# Mutating a minibinder against an L-xylulose reductase-like protein

The starting design is an 82-residue minibinder that lays its C-terminal strand alongside a strand of the target, an L-xylulose reductase-like protein. Its first helix rests against a neighbouring target helix.

Target sequence: MADYDRTMDVNVRSVVRLTQLCVPHLSMTKGAVVNVSSLAGIRAFSDHLANCMSKAALDQFTRCVALELAPKQVRDNSVNPGLIQKEMLRRFGLNKEEYAKMIQGRVGEVSEVAKTIAFLASPDASFITGALVPLDGGRHLMCPR

Starting binder: PRPLILIDRTSPDDRALARRAAEALAARFPGARIYAPEPGRVRLVRDEDGRPVIETELEDGRELPPFYLDDPDSKMILINVN

Predicted structure:
């Protein structure tokens, strides 16, 4: 329970609280929100119950805020990264079976996530709101068989 | 009118993403004020005039200028990294 509570506090409660406090300013300035969620919000993973639940809740929060703030011309979108290159992964790698879980056959780079965040926040994405954008090399499309 | 960008993060493990996001946002929003505080270093308070403000502290204890949530001239971009 303590791990579930901490995960929900970090991934959901803190984001909800900050976003709500910012709503008047976001609305006044026709701003934008981008939430970093996870593939875990879209697809279930064994042994990740609290994380999966928290990211699913965050994804629905994205949709709810997008719906409610659209009259104020405020957009709210999520990016949903899959496996992204980090120092530990760089040092140890993955076996071929793990890389094959991504249709593109590789992990993503942190810069690829960052660029998508910046795009969604920008006027180039003016007609995109309530979107959950997978950044997972297509992994969300794969069914284990 | 300069965009006001807050990148909030909840974990030290997300520092690389927050930094890269700040760089990408700076490229798309020239002149933006970009606040990317460390986790747990953000306070939501009201100043003496009751204005809602975000106060932030760097890891070394240095404080960034206050981020006022009622400034109508600063387009707000909120990035939640968790």
């Amino acid at each position: 329970m303590a791990d579930y509570d901490r995960t929900m506090d970090v991934n959901v409660r803190s984001v909800v609280r900050l976003t709500q406090l910012c709503v008047p300013h976001l609305s006044m300035t026709k701003g934008a929100v981008v939430n970093v969620s996870s593939l875990a919000g879209i697809r279930a993973f064994s042994d990740h119950l609290a994380n999966c639940m928290s990211k699913a809740a965050l994804d629905q929060f994205t949709r709810c805020v997008a719906l409610e703030l659209a009259p104020k011309q405020v957009r709210d979108n999520s990016v949903n990264p899959g496996l992204i290159q980090k120092e530990m992964l760089r040092r140890f790698g993955l076996n071929k079976e793990e890389y094959a879980k991504m249709i593109q056959g590789r992990v993503g780079e942190v810069s690829e996530v960052a660029k998508t965040i910046a795009f969604l926040a920008s006027p180039d994405a003016s007609f995109i709101t309530g979107a959950l954008v997978p950044l997972d090399g297509g992994r969300h499309l794969m069914c284990p068989r | 009118p300069r965009p006001l960008i807050l990148i909030d993060r909840t974990s030290p493990d997300d520092r690389a993403l927050a930094r890269r996001a700040a760089e990408a946002l700076a490229a798309r929003f020239p002149g933006a004020r970009i606040y990317a505080p460390e986790p747990g270093r953000v306070r939501l308070v009201r100043d003496e005039d009751g204005r809602p403000v975000i106060e932030t502290e760097l890891e070394d204890g240095r404080e960034l200028p206050p981020f006022y949530l009622d400034d109508p001239d600063s387009k707000m971009i909120l990035i939640n990294v968790n």

All structures and changes in binding described here are computed, and none has been confirmed by measurement. Each mutation is made in the binder and judged against the best design so far.

## 1. Asp8→Thr

Asp8, in the binder's first strand, lies against target Leu18. In the presence of Asp8→Thr, predicted binding appears enhanced, and this mutant becomes the best design so far. Threonine keeps the same contact. An uncharged side chain with a methyl group is probably a better neighbour for leucine than a carboxylate, and its branched shape suits a strand.

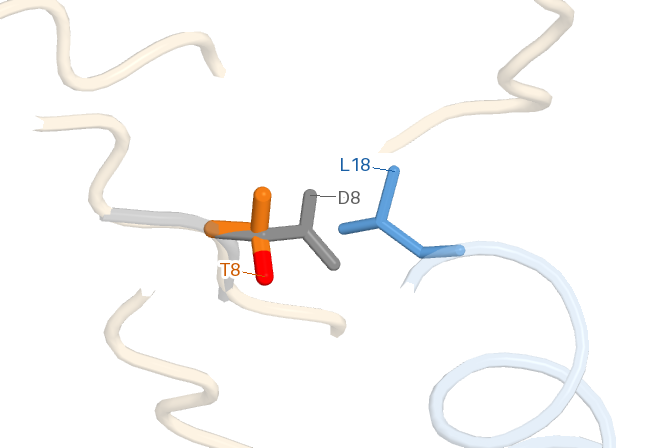
Asp8→Thr beside target Leu18, with the old side chain gray, the new one orange and target residues blue. Here and below, any dashes link polar atoms that lie close in one sampled model; only those that persist from model to model count as bonds in the text.

## 2. Arg9→Phe

Arg9 sits in a binder loop and has no lasting contact with the target. Arg9→Phe probably makes no difference to predicted binding. The ring finds no partner either, so the added hydrophobic surface seems to go unused.

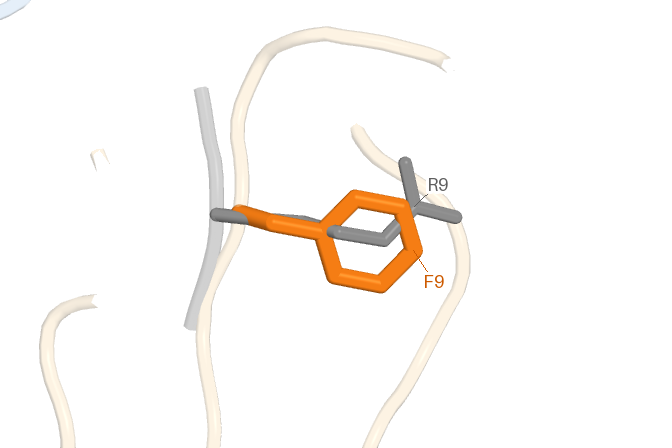
Arg9→Phe, with no target residue close enough to draw.

## 3. Leu25→Phe

Leu25, in the binder's first helix, rests on target Ala118. With Leu25→Phe in place, modelled binding is weaker than for the best design so far. The ring reaches both Ala118 and Ala121, but binder Phe29 loses its contact with Ala121. The larger side chain may crowd a patch that was already well filled.

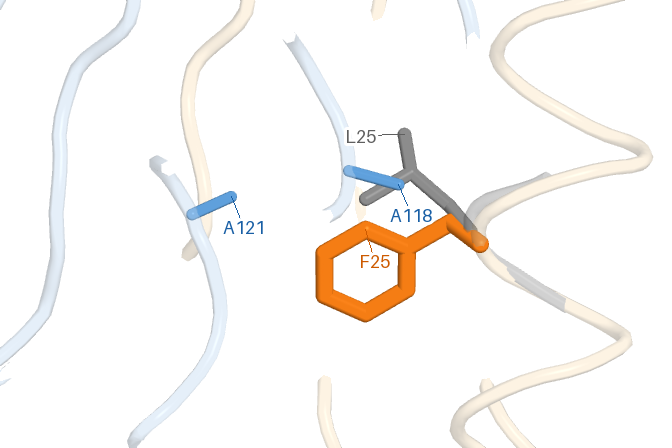
Leu25→Phe with target Ala118 and Ala121.

## 4. Ala24→Leu

Ala24, on the same helix, touches target Ala114. For predicted binding, Ala24→Leu is neutral. Leucine also reaches target Lys115, while binder Arg20 shifts from target Val110 to Ala114 and binder Arg28 leaves target Phe119. These and other rearrangements may simply cancel out.

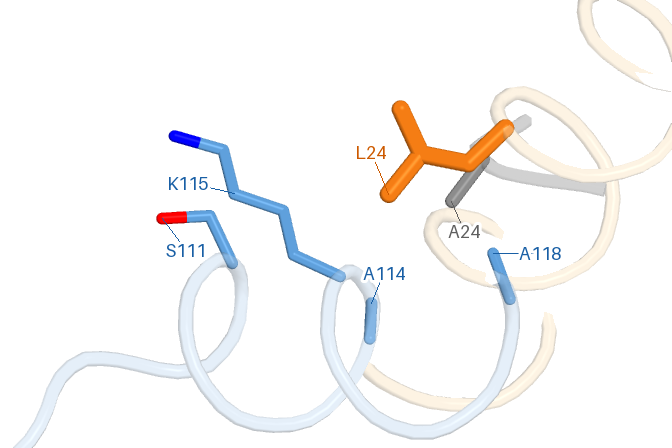
Ala24→Leu among target Ser111, Ala114, Lys115 and Ala118.

## 5. Arg28→Lys

Binder Arg28 lies across target Ala118 and Phe119, hydrogen-bonds to Ser122 and forms a salt bridge with Asp124. In the Arg28→Lys variant, recognition of the target is predicted to be intact. Lysine keeps only the Ala118 contact and the salt bridge, suggesting that the interactions it gives up contribute little.

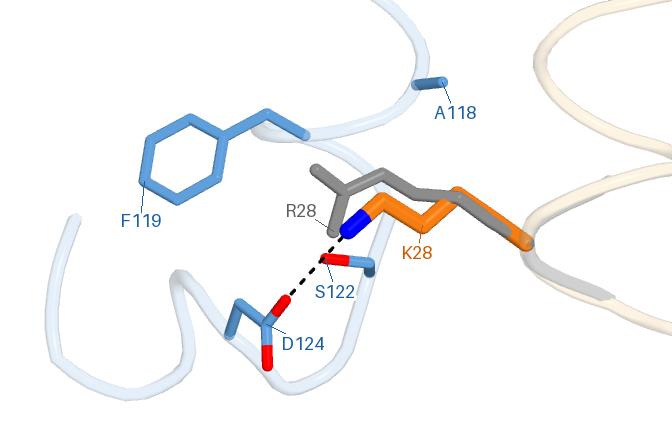
Arg28→Lys with target Ala118, Phe119, Ser122 and Asp124.

## 6. Met76→Gln

Met76, in the binder's C-terminal strand, nestles against target Cys22, His25 and Leu26, while its backbone bonds to Thr29 and Ala32. Were the binder to take on Met76→Gln, the expected result would be no change in binding. Glutamine preserves all of this and adds hydrogen bonds to His25 and the Leu26 backbone. Those may just repay the cost of taking an amide out of water.

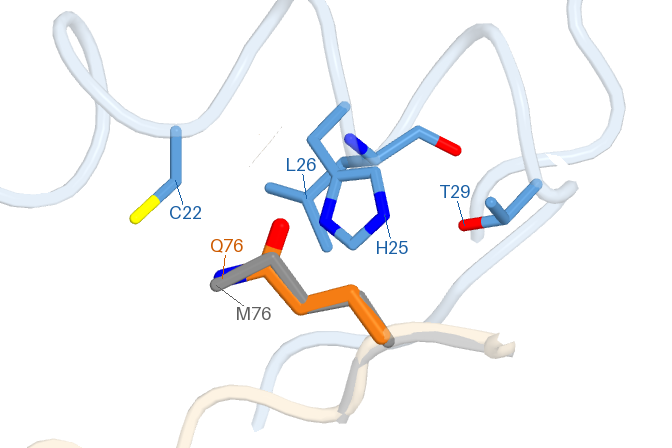
Met76→Gln with target Cys22, His25, Leu26 and Thr29.

## 7. Leu78→Phe

Binder Leu78 fits among target Leu18, Thr19, Cys22 and Val33, and its backbone pairs with Ala32 and Val34. In the presence of Leu78→Phe, computed binding appears unaffected. Phenylalanine keeps these partners, although binder Asn80 loses its hydrogen bond to target Thr19. This largely nonpolar site seems to accept a ring without rewarding it.

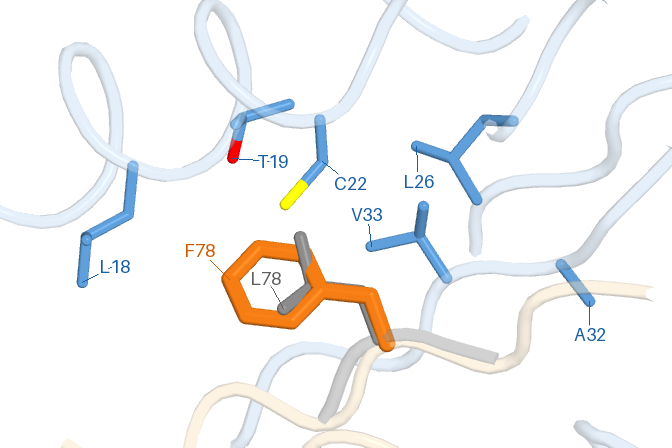
Leu78→Phe among target Leu18, Thr19, Cys22, Leu26, Ala32 and Val33.

## 8. Ile77→Asp

In the best design so far, Ile77 of the pairing strand touches target Ala32. Ile77→Asp is predicted to impair binding severely. Aspartate hydrogen-bonds to the Ala32 backbone, but binder Met76 loses its own backbone bond to that residue. Binder Leu78 also leaves target Val33, and binder Phe29 leaves target Ala121. A charged group in these nonpolar surroundings probably competes with the strand pairing, and aspartate is a poor strand former besides.

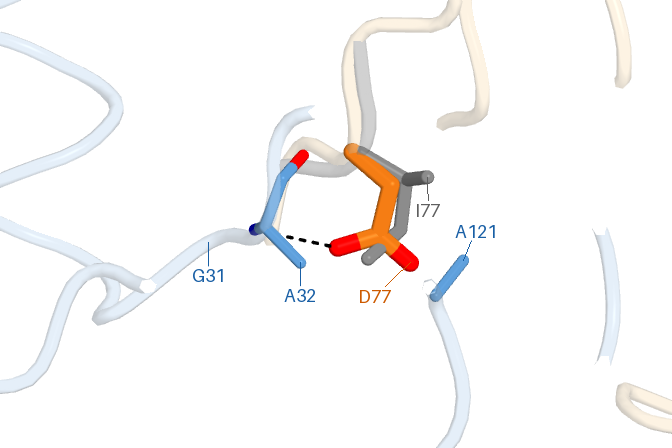
Ile77→Asp with target Gly31, Ala32 and Ala121.

## 9. Met76→Phe

Binder Met76, again, meets target Cys22, His25 and Leu26. With Met76→Phe in place, predicted binding is about the same as for the best design so far. The ring keeps those contacts, and the backbone bonds survive. Since glutamine also serves, filling this site may matter more than polarity.

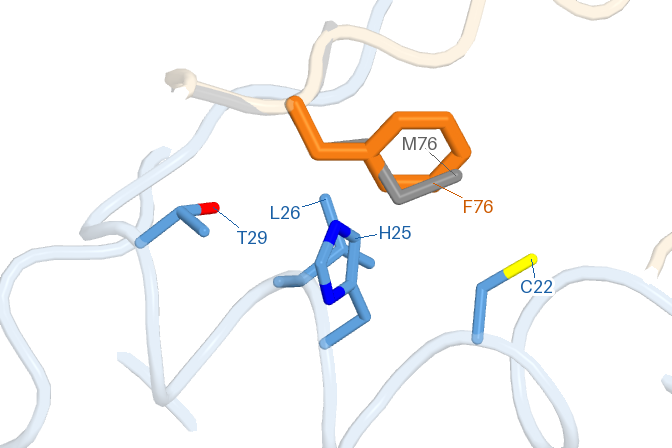
Met76→Phe with target Cys22, His25, Leu26 and Thr29.

## 10. Asn82→Arg

Asn82 ends the binder, touching target Asn11 and hydrogen-bonding to its backbone and to Lys55. For modelled binding, Asn82→Arg is neutral. Arginine lies along target Asn11 and Val15 and bonds to Ser14 and the Val10 backbone, while its own backbone bonds to Val36 and Lys55. However, binder Leu17 loses target Val36, and binder Asn80 loses its bond to target Thr19. Gains at a presumably mobile chain end may only offset those losses.

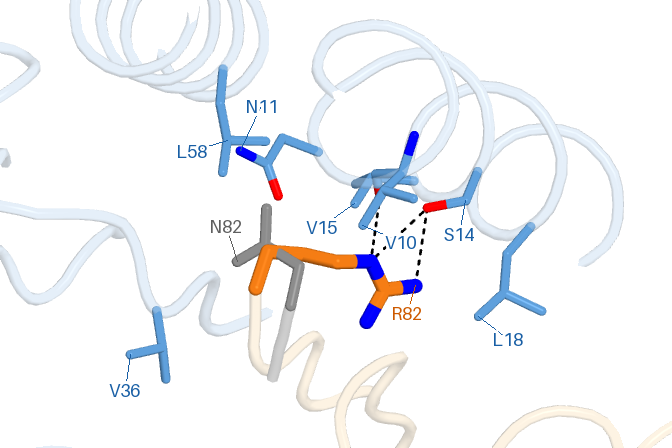
Asn82→Arg near target Val10, Asn11, Ser14, Val15, Leu18, Val36 and Leu58.

## 11. Ile77→Val

Binder Ile77 contacts target Ala32. In the Ile77→Val variant, computed recognition of the target is intact. Valine only grazes Ala32 and Ala121, so close side-chain contact seems dispensable here. Set beside the aspartate mutant, this suggests that staying nonpolar and strand-friendly is what counts.

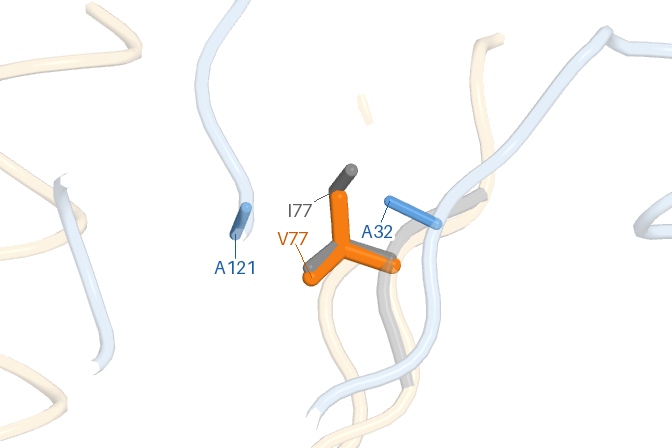
Ile77→Val with target Ala32 and Ala121.

## 12. Met76→His

The side chain of binder Met76 spans target Cys22, His25 and Leu26. Were the binder to take on Met76→His, the predicted result would be weaker binding. Histidine keeps His25 and Leu26 and gains contact and a hydrogen bond with Thr29, but no longer reaches Cys22. Binder Pro72 also parts from target Met28. Methionine, glutamine and phenylalanine all touch Cys22, so leaving it uncovered is a likelier explanation than polarity or ring shape alone.

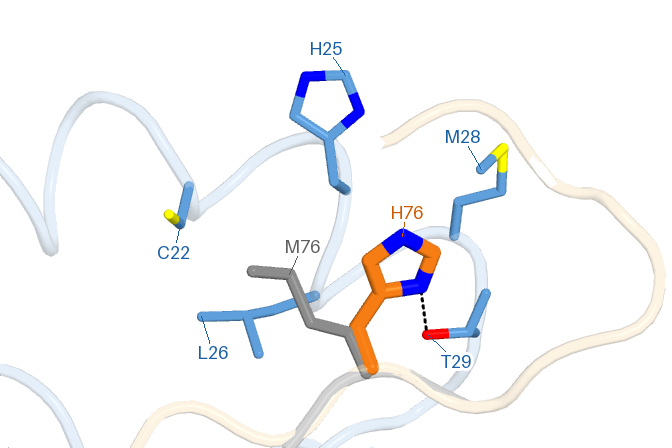
Met76→His among target Cys22, His25, Leu26, Met28 and Thr29.

## 13. Glu38→Ala

Glu38, in a binder loop, makes no persistent target contact. In the presence of Glu38→Ala, predicted binding appears enhanced, so it joins Asp8→Thr in the best design so far. Alanine does not touch the target either. A backbone hydrogen bond from binder Asp71 to target His25, present in the starting design, returns, but it also does so in mutants that fare worse. The contacts do not explain this gain.

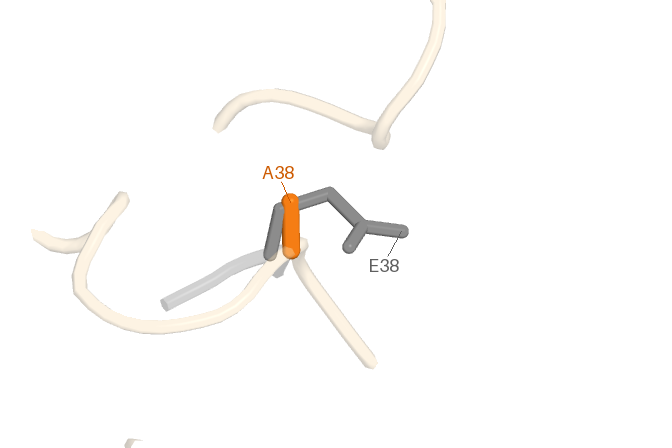
Glu38→Ala, with no target residue near enough to show.

## 14. Arg20→His

Arg20, in the binder's first helix, leans on target Val110. Arg20→His probably makes no difference to predicted binding. Histidine covers the same valine, suggesting that this contact needs neither arginine's length nor its charge.

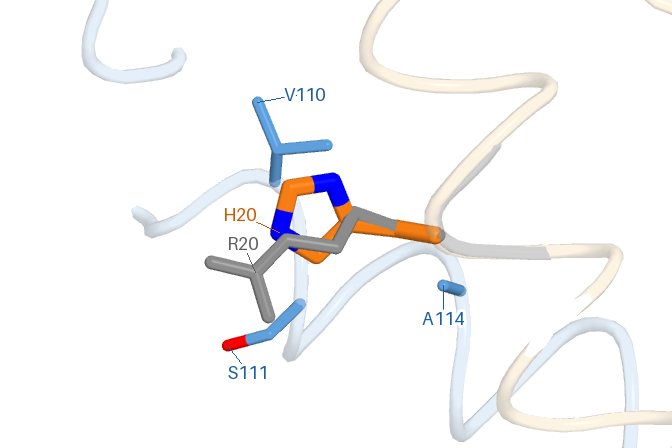
Arg20→His with target Val110, Ser111 and Ala114.

## 15. Lys75→Met

Lys75, in the loop before the binder's pairing strand, touches target Gly31. With Lys75→Met in place, binding is expected to match that of the best design so far. Methionine merely brushes target Thr29, Lys30 and Gly31, a loop-rich edge that seems to offer little hydrophobic surface.

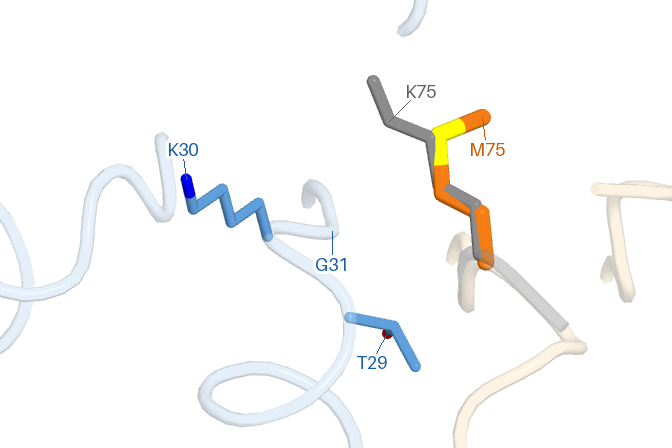
Lys75→Met beside target Thr29, Lys30 and Gly31.

## 16. Ile79→Val

Binder Ile79 reaches from the pairing strand to target Val34 and Ile117. For computed binding, Ile79→Val is neutral. Valine retains Ile117 but loses Val34, and binder Asn80 no longer rests against target Asn35. A smaller branched, nonpolar residue is apparently enough.

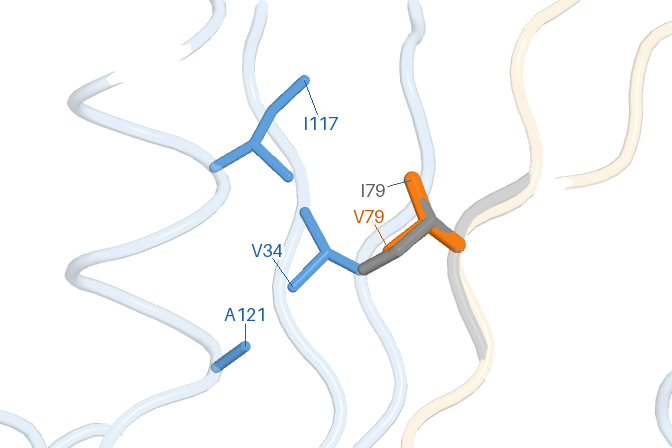
Ile79→Val with target Val34, Ile117 and Ala121.

## 17. Leu17→Met

Leu17, in the binder's first helix, sits among target Val36, Val110, Val113 and Ala114. In the Leu17→Met variant, recognition of the target is predicted to hold. Methionine keeps only Val110 and Val113, so partial coverage of this hydrophobic patch may suffice.

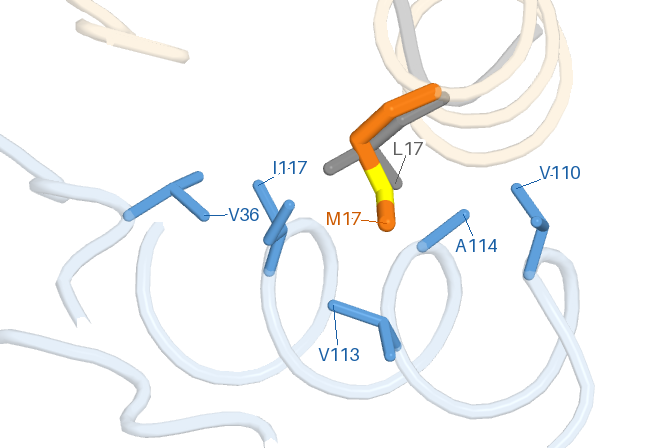
Leu17→Met among target Val36, Val110, Val113, Ala114 and Ile117.

## The overall best design

The best design carries Asp8→Thr and Glu38→Ala. It is predicted to bind better than the starting design, and its interface is modelled with confidence.

Final binder: PRPLILITRTSPDDRALARRAAEALAARFPGARIYAPAPGRVRLVRDEDGRPVIETELEDGRELPPFYLDDPDSKMILINVN

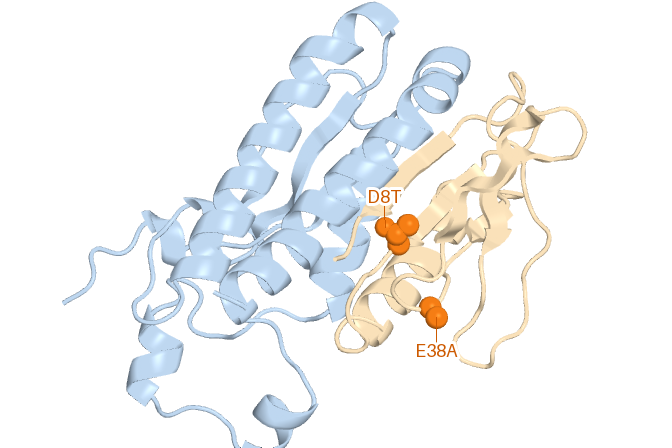
The final complex, with the target pale blue, the binder pale orange and the mutated side chains as orange spheres.

## What this target wants from a binder

The predictions favor a binder strand, residues 76 to 80, whose backbone pairs with target Ala32, Val34 and Val36. Along it, position 76 does best with a side chain that reaches target Cys22 (Met, Gln or Phe). Positions 77 and 79 suit Ile or Val, and 78 takes Leu or Phe. Binder Asn80, never varied, supplies hydrogen bonds to target Thr19 and Asn35.

Against the target helix running from Val110 to Ala121, the models favor nonpolar cover: Leu or Met at binder position 17 and Leu at 25, with the untested Phe29 alongside. Either Arg or Lys at 28 can pair with target Asp124. Elsewhere in the binder, Thr is preferred to Asp at position 8, beside target Leu18, and Ala to Glu at 38 for reasons that remain unclear.

Above all, the predictions argue against Asp at binder position 77, and also against His at 76 and Phe at 25. Extra bulk or extra hydrogen bonds alone bring no predicted gain in these mutants.